# A nanobody against a CoA-binding domain-containing protein

The starting design is a nanobody that meets its target, a CoA-binding domain-containing protein, with its CDR loops and one face of its framework. Structures and binding effects alike come from computer modelling, not measurement.

Target: MERDSCTDDDIRKIYTLKNIAVVGMSKNPDKAAHYVPRYLIDNGFNVIPVNPTATEILGRKCYPTLLDVPDTVDIVDVFRPSDQVLQVIEESVKIKPKVIWLQEGIHNLEAEDVARKAGIPIVVFNRCMLAEHQRLF

Starting nanobody: QVQLQESGGGLVQPGGSLRLSCIASGRTSSLVHMGWFRQVPGKERTFVSGISTRSGRTYYVNSVKGRFTISRDRAKNTVYLQMNSLKPEDTAVYYCAASISWNSPAYWGQGTQVTVSS

Predicted complex (target, then binder):
């Protein structure tokens, strides 16, 4: 699976942002969609769970959709299968985040192109926010 | 389709070390991640450390980073967890886990007990 063209400096700058909406965040502690956002919380990021099947995850109010999030969202962090990413990206661009981040194992060229054409400054794919944070900090 | 067998648990004093091993057998070519979770009785199982079988990239929770090291011997289909500077709060059953997709483990070992006690 290919990687984006982001440099290490590009990735470091992303971690200066605080507000992360996690689409597909899970209550199940066995899943990366749980323990990756847990790591981000533990490292001082403001994680906002987005999942239509839950009302609270890790003590934080969980919103059914990105459009329901009242907070400013800097980063949309996506834990959805690659074939469901386009729908998530189309919703994400409406809130104009600075970053759309597709987690490890997730890559959709059509959706990534949609995000860039909509003016999203940074699109990251097939990287884990936990792993990249540990590699760079 | 994949079987995981842990070994290396035991009783150790605070500050001591243990090395856990997990041997994978069966259809291992489809695995994309392997790692370790731990569970204290009465609490949820939690992630400890992982390694990508594709890139070799390693992952740790904050509470173990710097003390635990995950590594892989590709030829033996074995993943190791070197645990140094052990603390009483590291006491748990440690489970090896393997995934065919990065999000969720598909296979689990039966667990190995680690007890850190003076």
């Amino acid at each position: 699976m290919e990687r984006d063209s982001c440099t290490d400096d590009d990735i470091r700058k992303i971690y200066t942002l605080k507000n992360i909406a996690v689409v597909g965040m899970s209550k199940n502690p066995d899943k990366a969609a749980h323990y990756v956002p847990r790591y981000l919380i533990d490292n001082g990021f403001n994680v906002i769970p987005v999942n239509p099947t839950a009302t609270e995850i890790l003590g934080r109010k969980c919103y059914p959709t990105l459009l329901d999030v009242p907070d400013t969202v800097d980063i949309v962090d996506v834990f959805r299968p690659s074939d469901q990413v386009l729908q998530v990206i189309e919703e994400s661009v409406k809130i104009k985040p600075k970053v759309i981040w597709l987690q490890e194992g997730i890559h959709n060229l059509e959706a990534e192109d949609v995000a860039r054409k909509a003016g999203i400054p940074i699109v990251v794919f097939n990287r884990c926010m936990l792993a990249e944070h540990q590699r760079l900090f | 389709q994949v079987q995981l067998q842990e070994s290396g648990g035991g009783l150790v004093q605070p500050g001591g070390s243990l090395r856990l091993s997990c041997i994978a057998s069966g259809r291992t070519s489809s695995l994309v991640h392997m790692g370790w979770f731990r569970q204290v009785p009465g609490k949820e199982r939690t992630f400890v450390s992982g390694i990508s079988t594709r890139s070799g990239r390693t992952y740790y929770v904050n509470s173990v980073k710097g003390r635990f090291t995950i590594s892989r011997d590709r030829a033996k289909n074995t993943v190791y967890l070197q645990m140094n500077s052990l603390k009483p709060e590291d006491t748990a059953v440690y489970y090896c886990a393997a995934s065919i997709s990065w999000n969720s483990p598909a296979y689990w070992g039966q667990g190995t007990q680690v007890t850190v006690s003076s």

Numbering runs sequentially along each chain, with no antibody scheme. The binder's framework residues Phe37 and Phe47 rest on target Tyr35, while Arg45 forms a salt bridge with target Asp30. CDR2 lies along the target's 128–135 stretch, and CDR3 reaches target residues 30–33, Phe79, Gly105 and Ile106. Binder His33 and Tyr59 both hydrogen-bond to target Glu104. Each design is compared with the baseline, meaning the best one so far.

## The CDR3 and CDR2 surfaces

Here's my read on Asn103→Asp: probably a loss in affinity. The binder's Asn hydrogen-bonds to the backbone of target Ala32 and Ala33, and Asp trades those bonds for a salt bridge with Lys31. That seems a poor exchange, perhaps because an exposed ion pair competes with water. Asn stays.

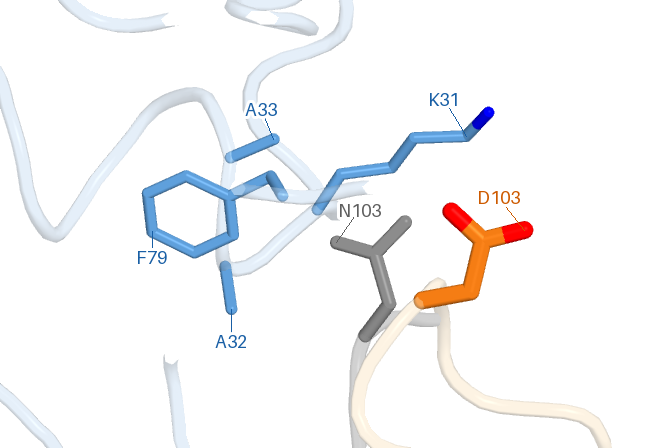
Asn103→Asp beside target Lys31, Ala32 and Ala33, with the old side chain gray, the new one orange and target residues blue. These views use one predicted model apiece and draw its polar contacts as dashes; the text follows the consensus of the predictions, so the two can differ.

For binding to the target, Arg57→Tyr is predicted to be very harmful. Arg sits near the like charges of target Arg3 and Arg135, but it also touches Ala131 and pairs with Glu132. Tyr cannot keep that salt bridge, and no reliable binding arrangement emerges, so Arg remains.

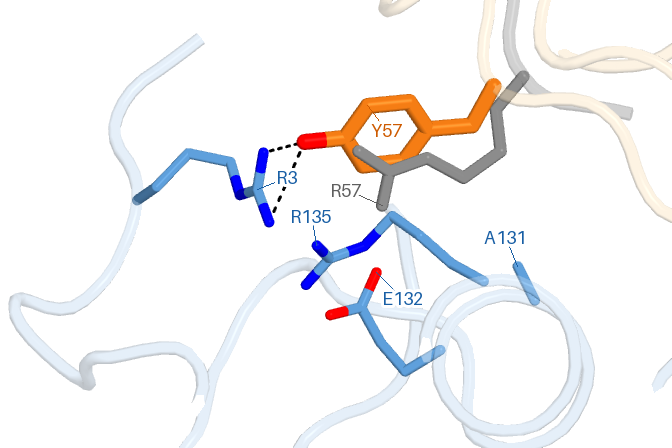
Arg57→Tyr with target Arg3, Ala131, Glu132 and Arg135.

Owing to Ala106→Pro, the modelled complex weakens sharply. This CDR3 Ala has no consistent target contact, and Pro only grazes Asp30. Elsewhere, binder His33 loses its bond to Glu104, and Trp102 leaves target Phe79 and Ile106. I suspect that a second proline beside Pro105 constrains the loop awkwardly. Ala is kept.

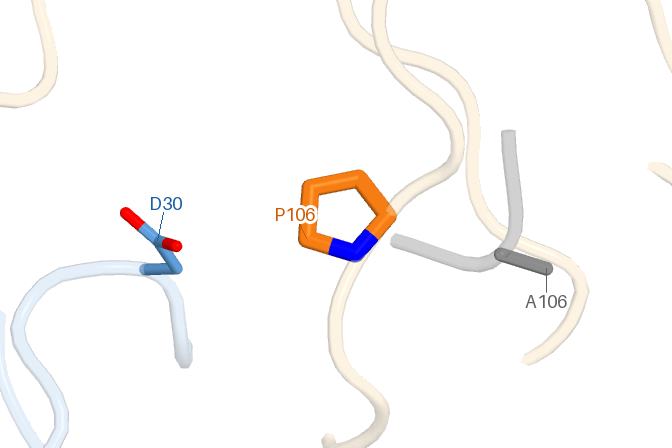
Ala106→Pro near target Asp30.

My read on Trp102→Ala is a probable gain in affinity. The CDR3 Trp lies against target Phe79, Gly105 and Ile106. Ala still touches Phe79 and adds a main-chain hydrogen bond with Glu104, while binder Val32 and Ser101 settle against Gly105. Although Tyr59 and Asn103 lose some bonds, removing the bulky ring seems to let the loop sit closer. This becomes the baseline.

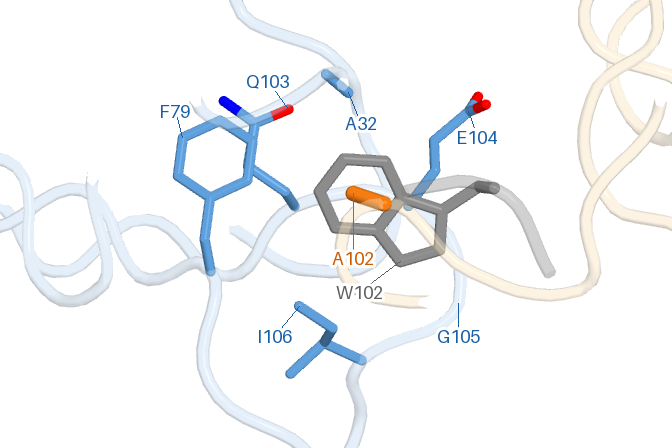
Trp102→Ala among target Phe79, Glu104, Gly105 and Ile106.

Ala102→Ser is predicted to benefit binding. Ser retains the Phe79 contact and the main-chain bond, and its hydroxyl adds another hydrogen bond to the backbone of target Glu104. Extra bonding for very little bulk plausibly explains the gain, even though binder His33 stops touching Glu104. Ser102 carries forward.

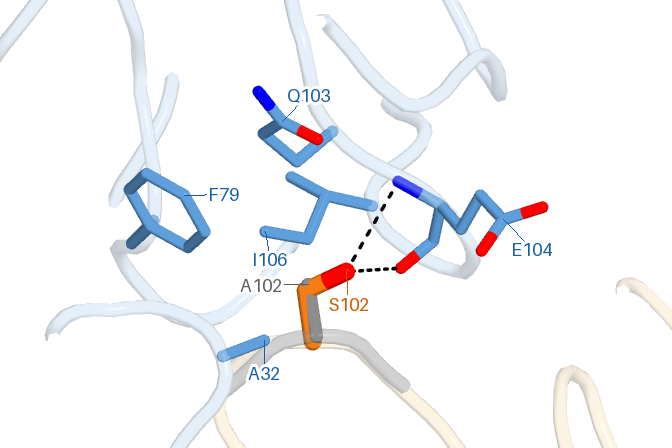
Ala102→Ser beside target Phe79 and Glu104.

With Arg54→Tyr + Asn103→Ala, the modelled complex holds about as well as before. In CDR2, Tyr keeps Arg's contact with target Met1 and adds a bond to its backbone. Asn103 by now lies against target Phe79, Arg80 and Pro81, and Ala keeps the latter two. Binder Tyr59 also regains its Glu104 bond. The mutations may be individually neutral or may cancel out, and neither is adopted.

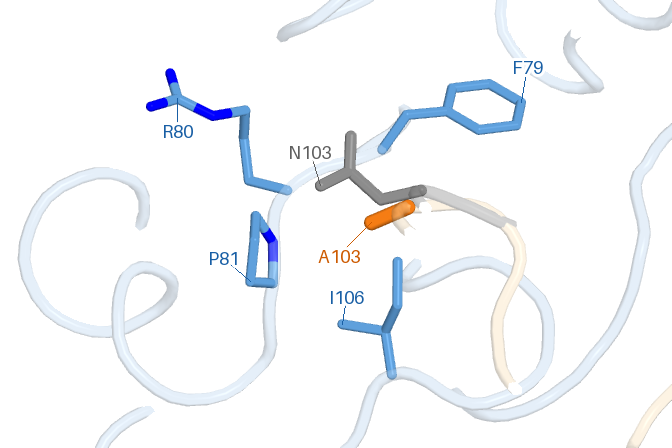
Asn103→Ala with target Phe79, Arg80 and Pro81.

## Around target Glu104 and Phe79

Here's how I read Ser52→His: probably a large loss in affinity. In the baseline, this CDR2 Ser hydrogen-bonds to target Glu104. His touches the glutamate without bonding, and binder Asn103 loses hold of Arg80 and Pro81. A short hydroxyl appears better placed for this carboxylate than a ring, so Ser stays.

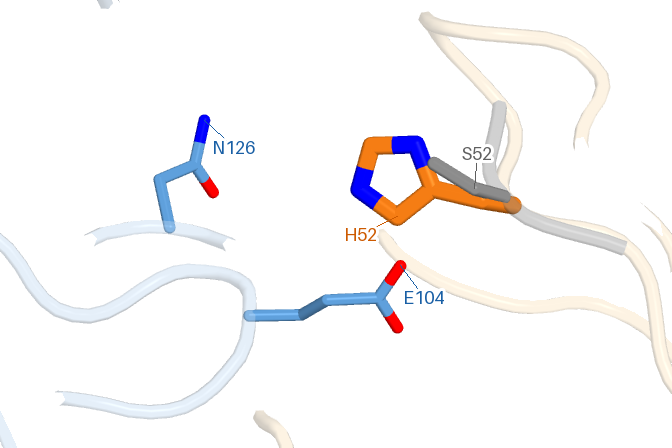
Ser52→His near target Glu104 and Asn126.

For binding, Arg54→Tyr + Ile100→Leu is expected to be very damaging. Tyr54 again bonds to the backbone of target Met1. In CDR3, Ile100 only brushes target Gly105, and Leu makes no lasting contact, while Asn103 shifts to bond with the Phe79 and Arg80 backbone. These contacts don't explain so large a drop. Leu might alter the loop's shape, but neither mutation is tested alone. Both are dropped.

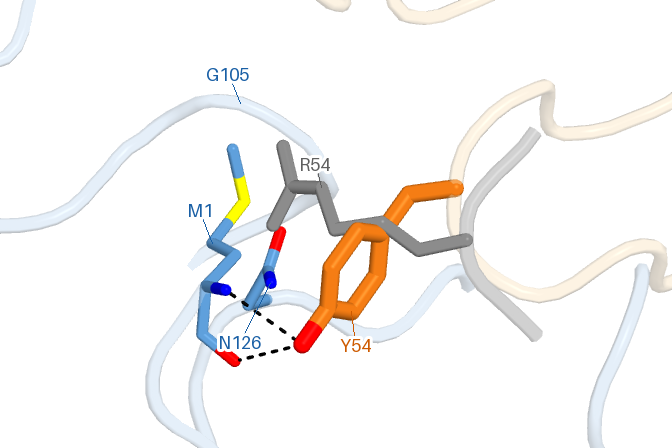
Arg54→Tyr with target Met1, Gly105 and Asn126.

Owing to Ser52→Tyr, the predicted complex weakens. The ring rests on target Glu104 and Cys128, but Ser's hydrogen bond is gone. CDR3 gains contacts with target Lys31 and Ala32 while losing those of Ser101 with Gly105 and Ser102 with Phe79. Tyr costs less than the smaller His, so I would point to the missing bond more than to size alone. The baseline stands.

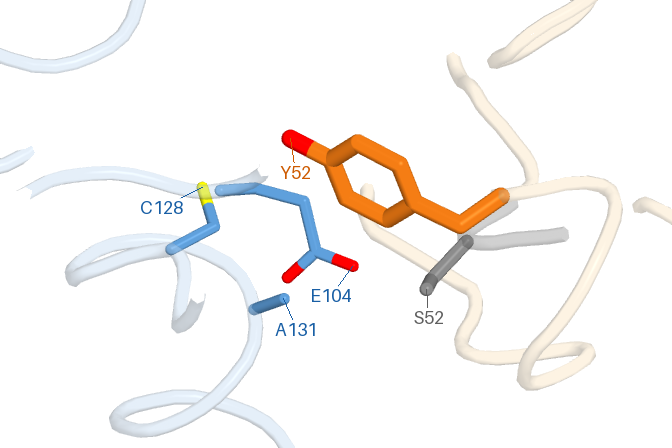
Ser52→Tyr beside target Glu104, Cys128 and Ala131.

My take on Ser102→Lys is that affinity probably falls steeply. Lys touches target Glu104 and Gly105 but forms no salt bridge, and it gives up both of Ser's backbone bonds and the Phe79 contact. The whole nanobody shifts, breaking the bond from Ser52 to Glu104 too. A nearby acid is apparently not enough to accommodate a long cation here. Ser is retained.

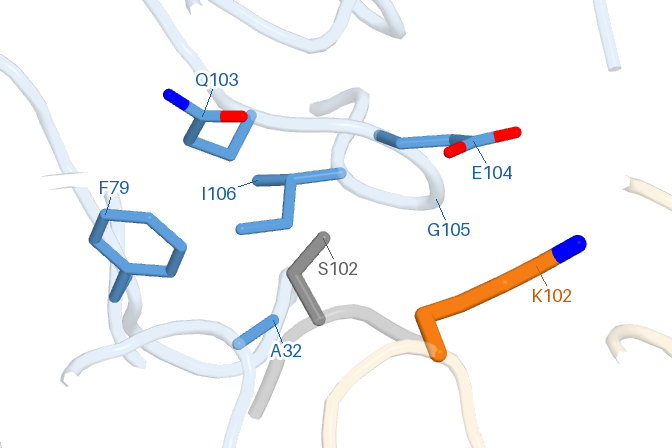
Ser102→Lys among target Phe79, Glu104 and Gly105.

For binding to the target, Asn103→Tyr is predicted to be harmful. Tyr keeps Asn's contacts with target Phe79, Arg80 and Pro81 and adds Ile106, but binder Ser101 comes off Gly105. The ring may gain its extra surface by nudging the loop out of place. Asn remains.

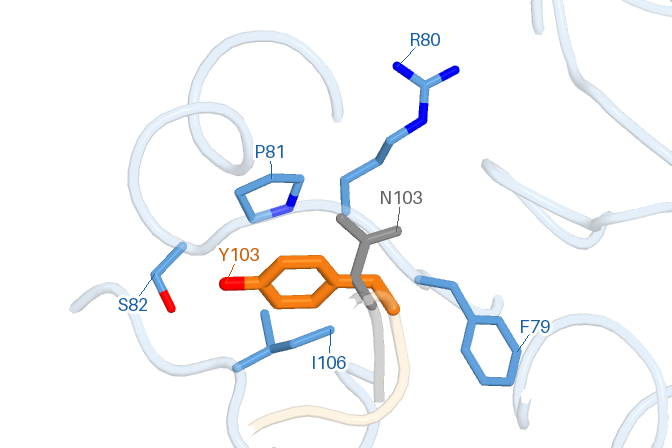
Asn103→Tyr against target Phe79, Arg80, Pro81 and Ile106.

With Val32→Ala + Ser52→Tyr, the computed complex gets weaker. In CDR1, Val touches target Glu104 and Gly105, whereas Ala no longer reaches them. Tyr52 again replaces a hydrogen bond with contacts on Glu104 and Cys128. The result resembles Tyr52 alone, so trimming Val offers no evident rescue, and neither mutation is kept.

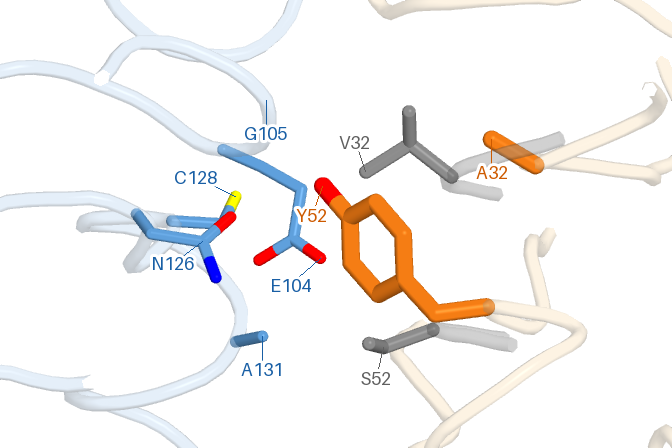
Val32→Ala + Ser52→Tyr around target Glu104, Gly105 and Cys128.

## The target's 128–135 stretch and the Glu104 backbone

Here's my read on Arg57→Tyr in the Ser102 baseline: probably a major loss in affinity. Arg now touches target Arg135 and sits near Arg127, still paired with Glu132. Tyr again leaves the model without a dependable docking. The lost salt bridge or the ring's shape could be responsible, but there are no new contacts to inspect. The baseline is unchanged.

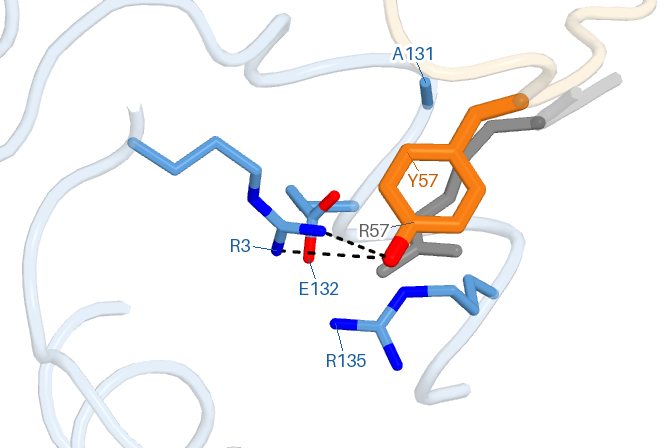
Arg57→Tyr near target Ala131, Glu132 and Arg135.

Ser102→His is predicted to hurt binding badly. His touches target Ala32, Phe79, Gln103, Glu104 and Cys128, bonds to Gln103 and keeps the main-chain bond with Glu104. It does lose the hydroxyl's bond, and burying a polar ring may be costly. A longer contact list need not mean a better fit, and Ser stays.

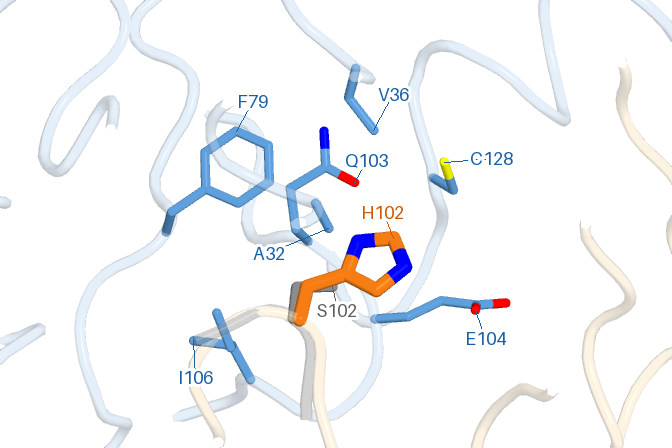
Ser102→His among target Ala32, Phe79, Gln103, Glu104 and Cys128.

Owing to Arg54→Tyr + Tyr59→Leu, the modelled complex weakens drastically. In the baseline, Arg54 touches target Met1, and Tyr59 in CDR2 covers Leu130 and Ala131. The mutant has no trustworthy placement. Leu lacks Tyr's reach and polar tip, which might matter, but the pair cannot be separated. Neither carries forward.

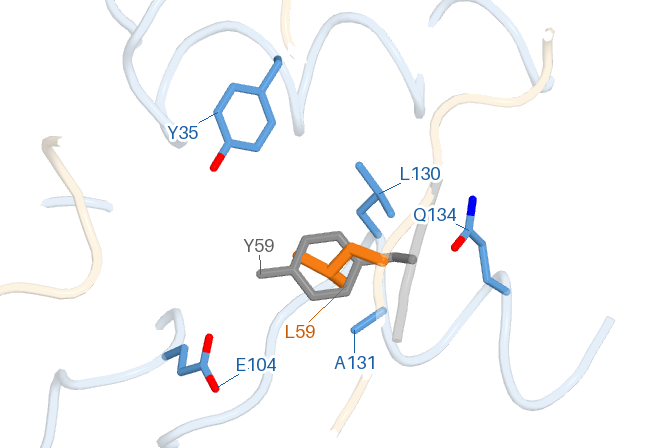
Tyr59→Leu with target Glu104, Leu130, Ala131 and Gln134.

I read Ser102→Thr as a probable severe loss in affinity. Ser touches target Phe79 and bonds twice to the Glu104 backbone, yet adding one methyl leaves no convincing model of the complex. Branching next to the backbone may disturb the loop's conformation. Volume alone cannot explain it, since the starting design docks with Trp here. Ser is kept.

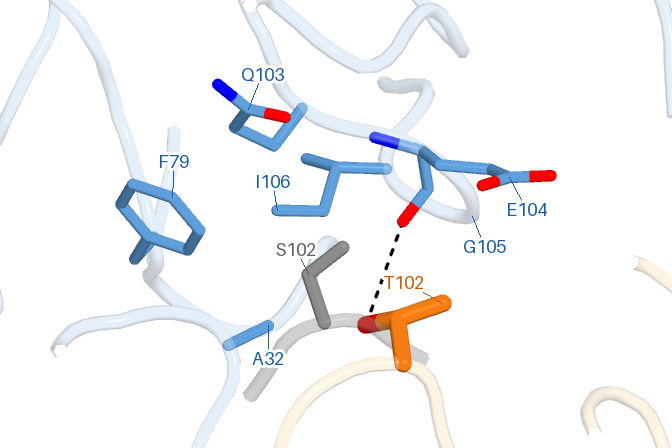
Ser102→Thr near target Phe79, Gln103 and Glu104.

For binding to the target, Arg57→Ile + Tyr59→Arg is predicted to be beneficial. Ile57 gives up the Glu132 salt bridge, but it removes a positive charge near target Arg127 and Arg135 and nestles against Ala131 and Arg135. Arg59 keeps Tyr's contacts with Leu130 and Ala131, adds Cys128 and forms a salt bridge with Glu104.

In effect, the binder's charge moves from a mostly positive neighborhood to an acidic partner. That is a plausible explanation, though neither mutation can be credited alone. It also shows that the Glu132 pairing is dispensable in this combination, so its loss may not fully explain Tyr57. Both mutations are adopted.

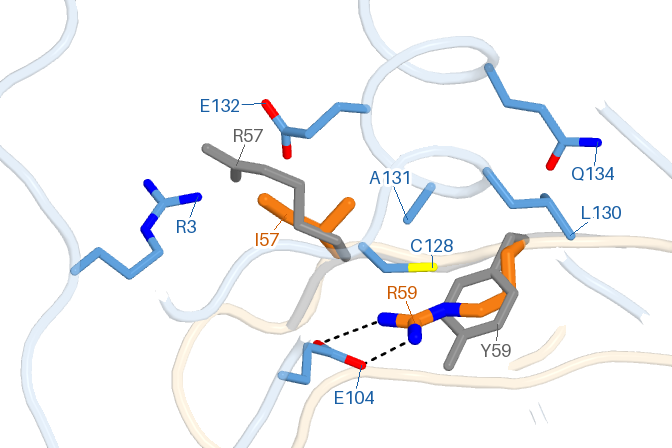
Arg57→Ile + Tyr59→Arg with target Glu104, Cys128, Leu130, Ala131 and Glu132.

## What this target wants

The best design combines Arg57→Ile + Tyr59→Arg + Trp102→Ser. Its interface is modelled with confidence, and its predicted binding is much better than the starting design's.

Final nanobody: QVQLQESGGGLVQPGGSLRLSCIASGRTSSLVHMGWFRQVPGKERTFVSGISTRSGITRYVNSVKGRFTISRDRAKNTVYLQMNSLKPEDTAVYYCAASISSNSPAYWGQGTQVTVSS

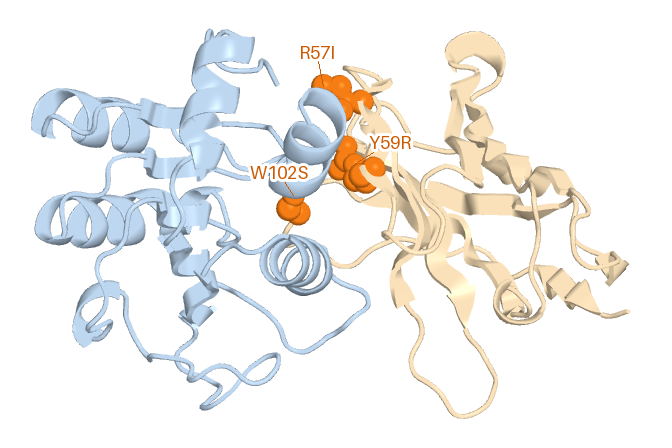
The whole final complex, with the target pale blue, the binder pale orange and side chains that differ from the start as orange spheres.

The predictions favor a binder organized around target Glu104. Binder Ser52 and Arg59 engage its side chain, Ser102 bonds to its backbone, and Val32 rests alongside. Position 102 does best with a small, unbranched hydroxyl side chain, and position 52 also prefers Ser to either ring tried.

Along the target's 128–135 stretch, the favored pairing is aliphatic Ile57 with long, positive Arg59. Asn103 suits the patch around target Phe79, Arg80 and Pro81, though Ala is tolerated in one combination. The framework supplies aromatic contacts from Phe37 and Phe47 to target Tyr35, plus the salt bridge from Arg45 to Asp30. These persist in the final design but are never varied.

The predictions argue against Trp, Lys, His or Thr at binder position 102, His or Tyr at 52, Tyr at 57, Asp or Tyr at 103, and Pro at 106. Leu at 59 or 100 is also suspect, though each appears only alongside Tyr54. Overall, they favor well-placed hydrogen bonds and matched charges over added bulk.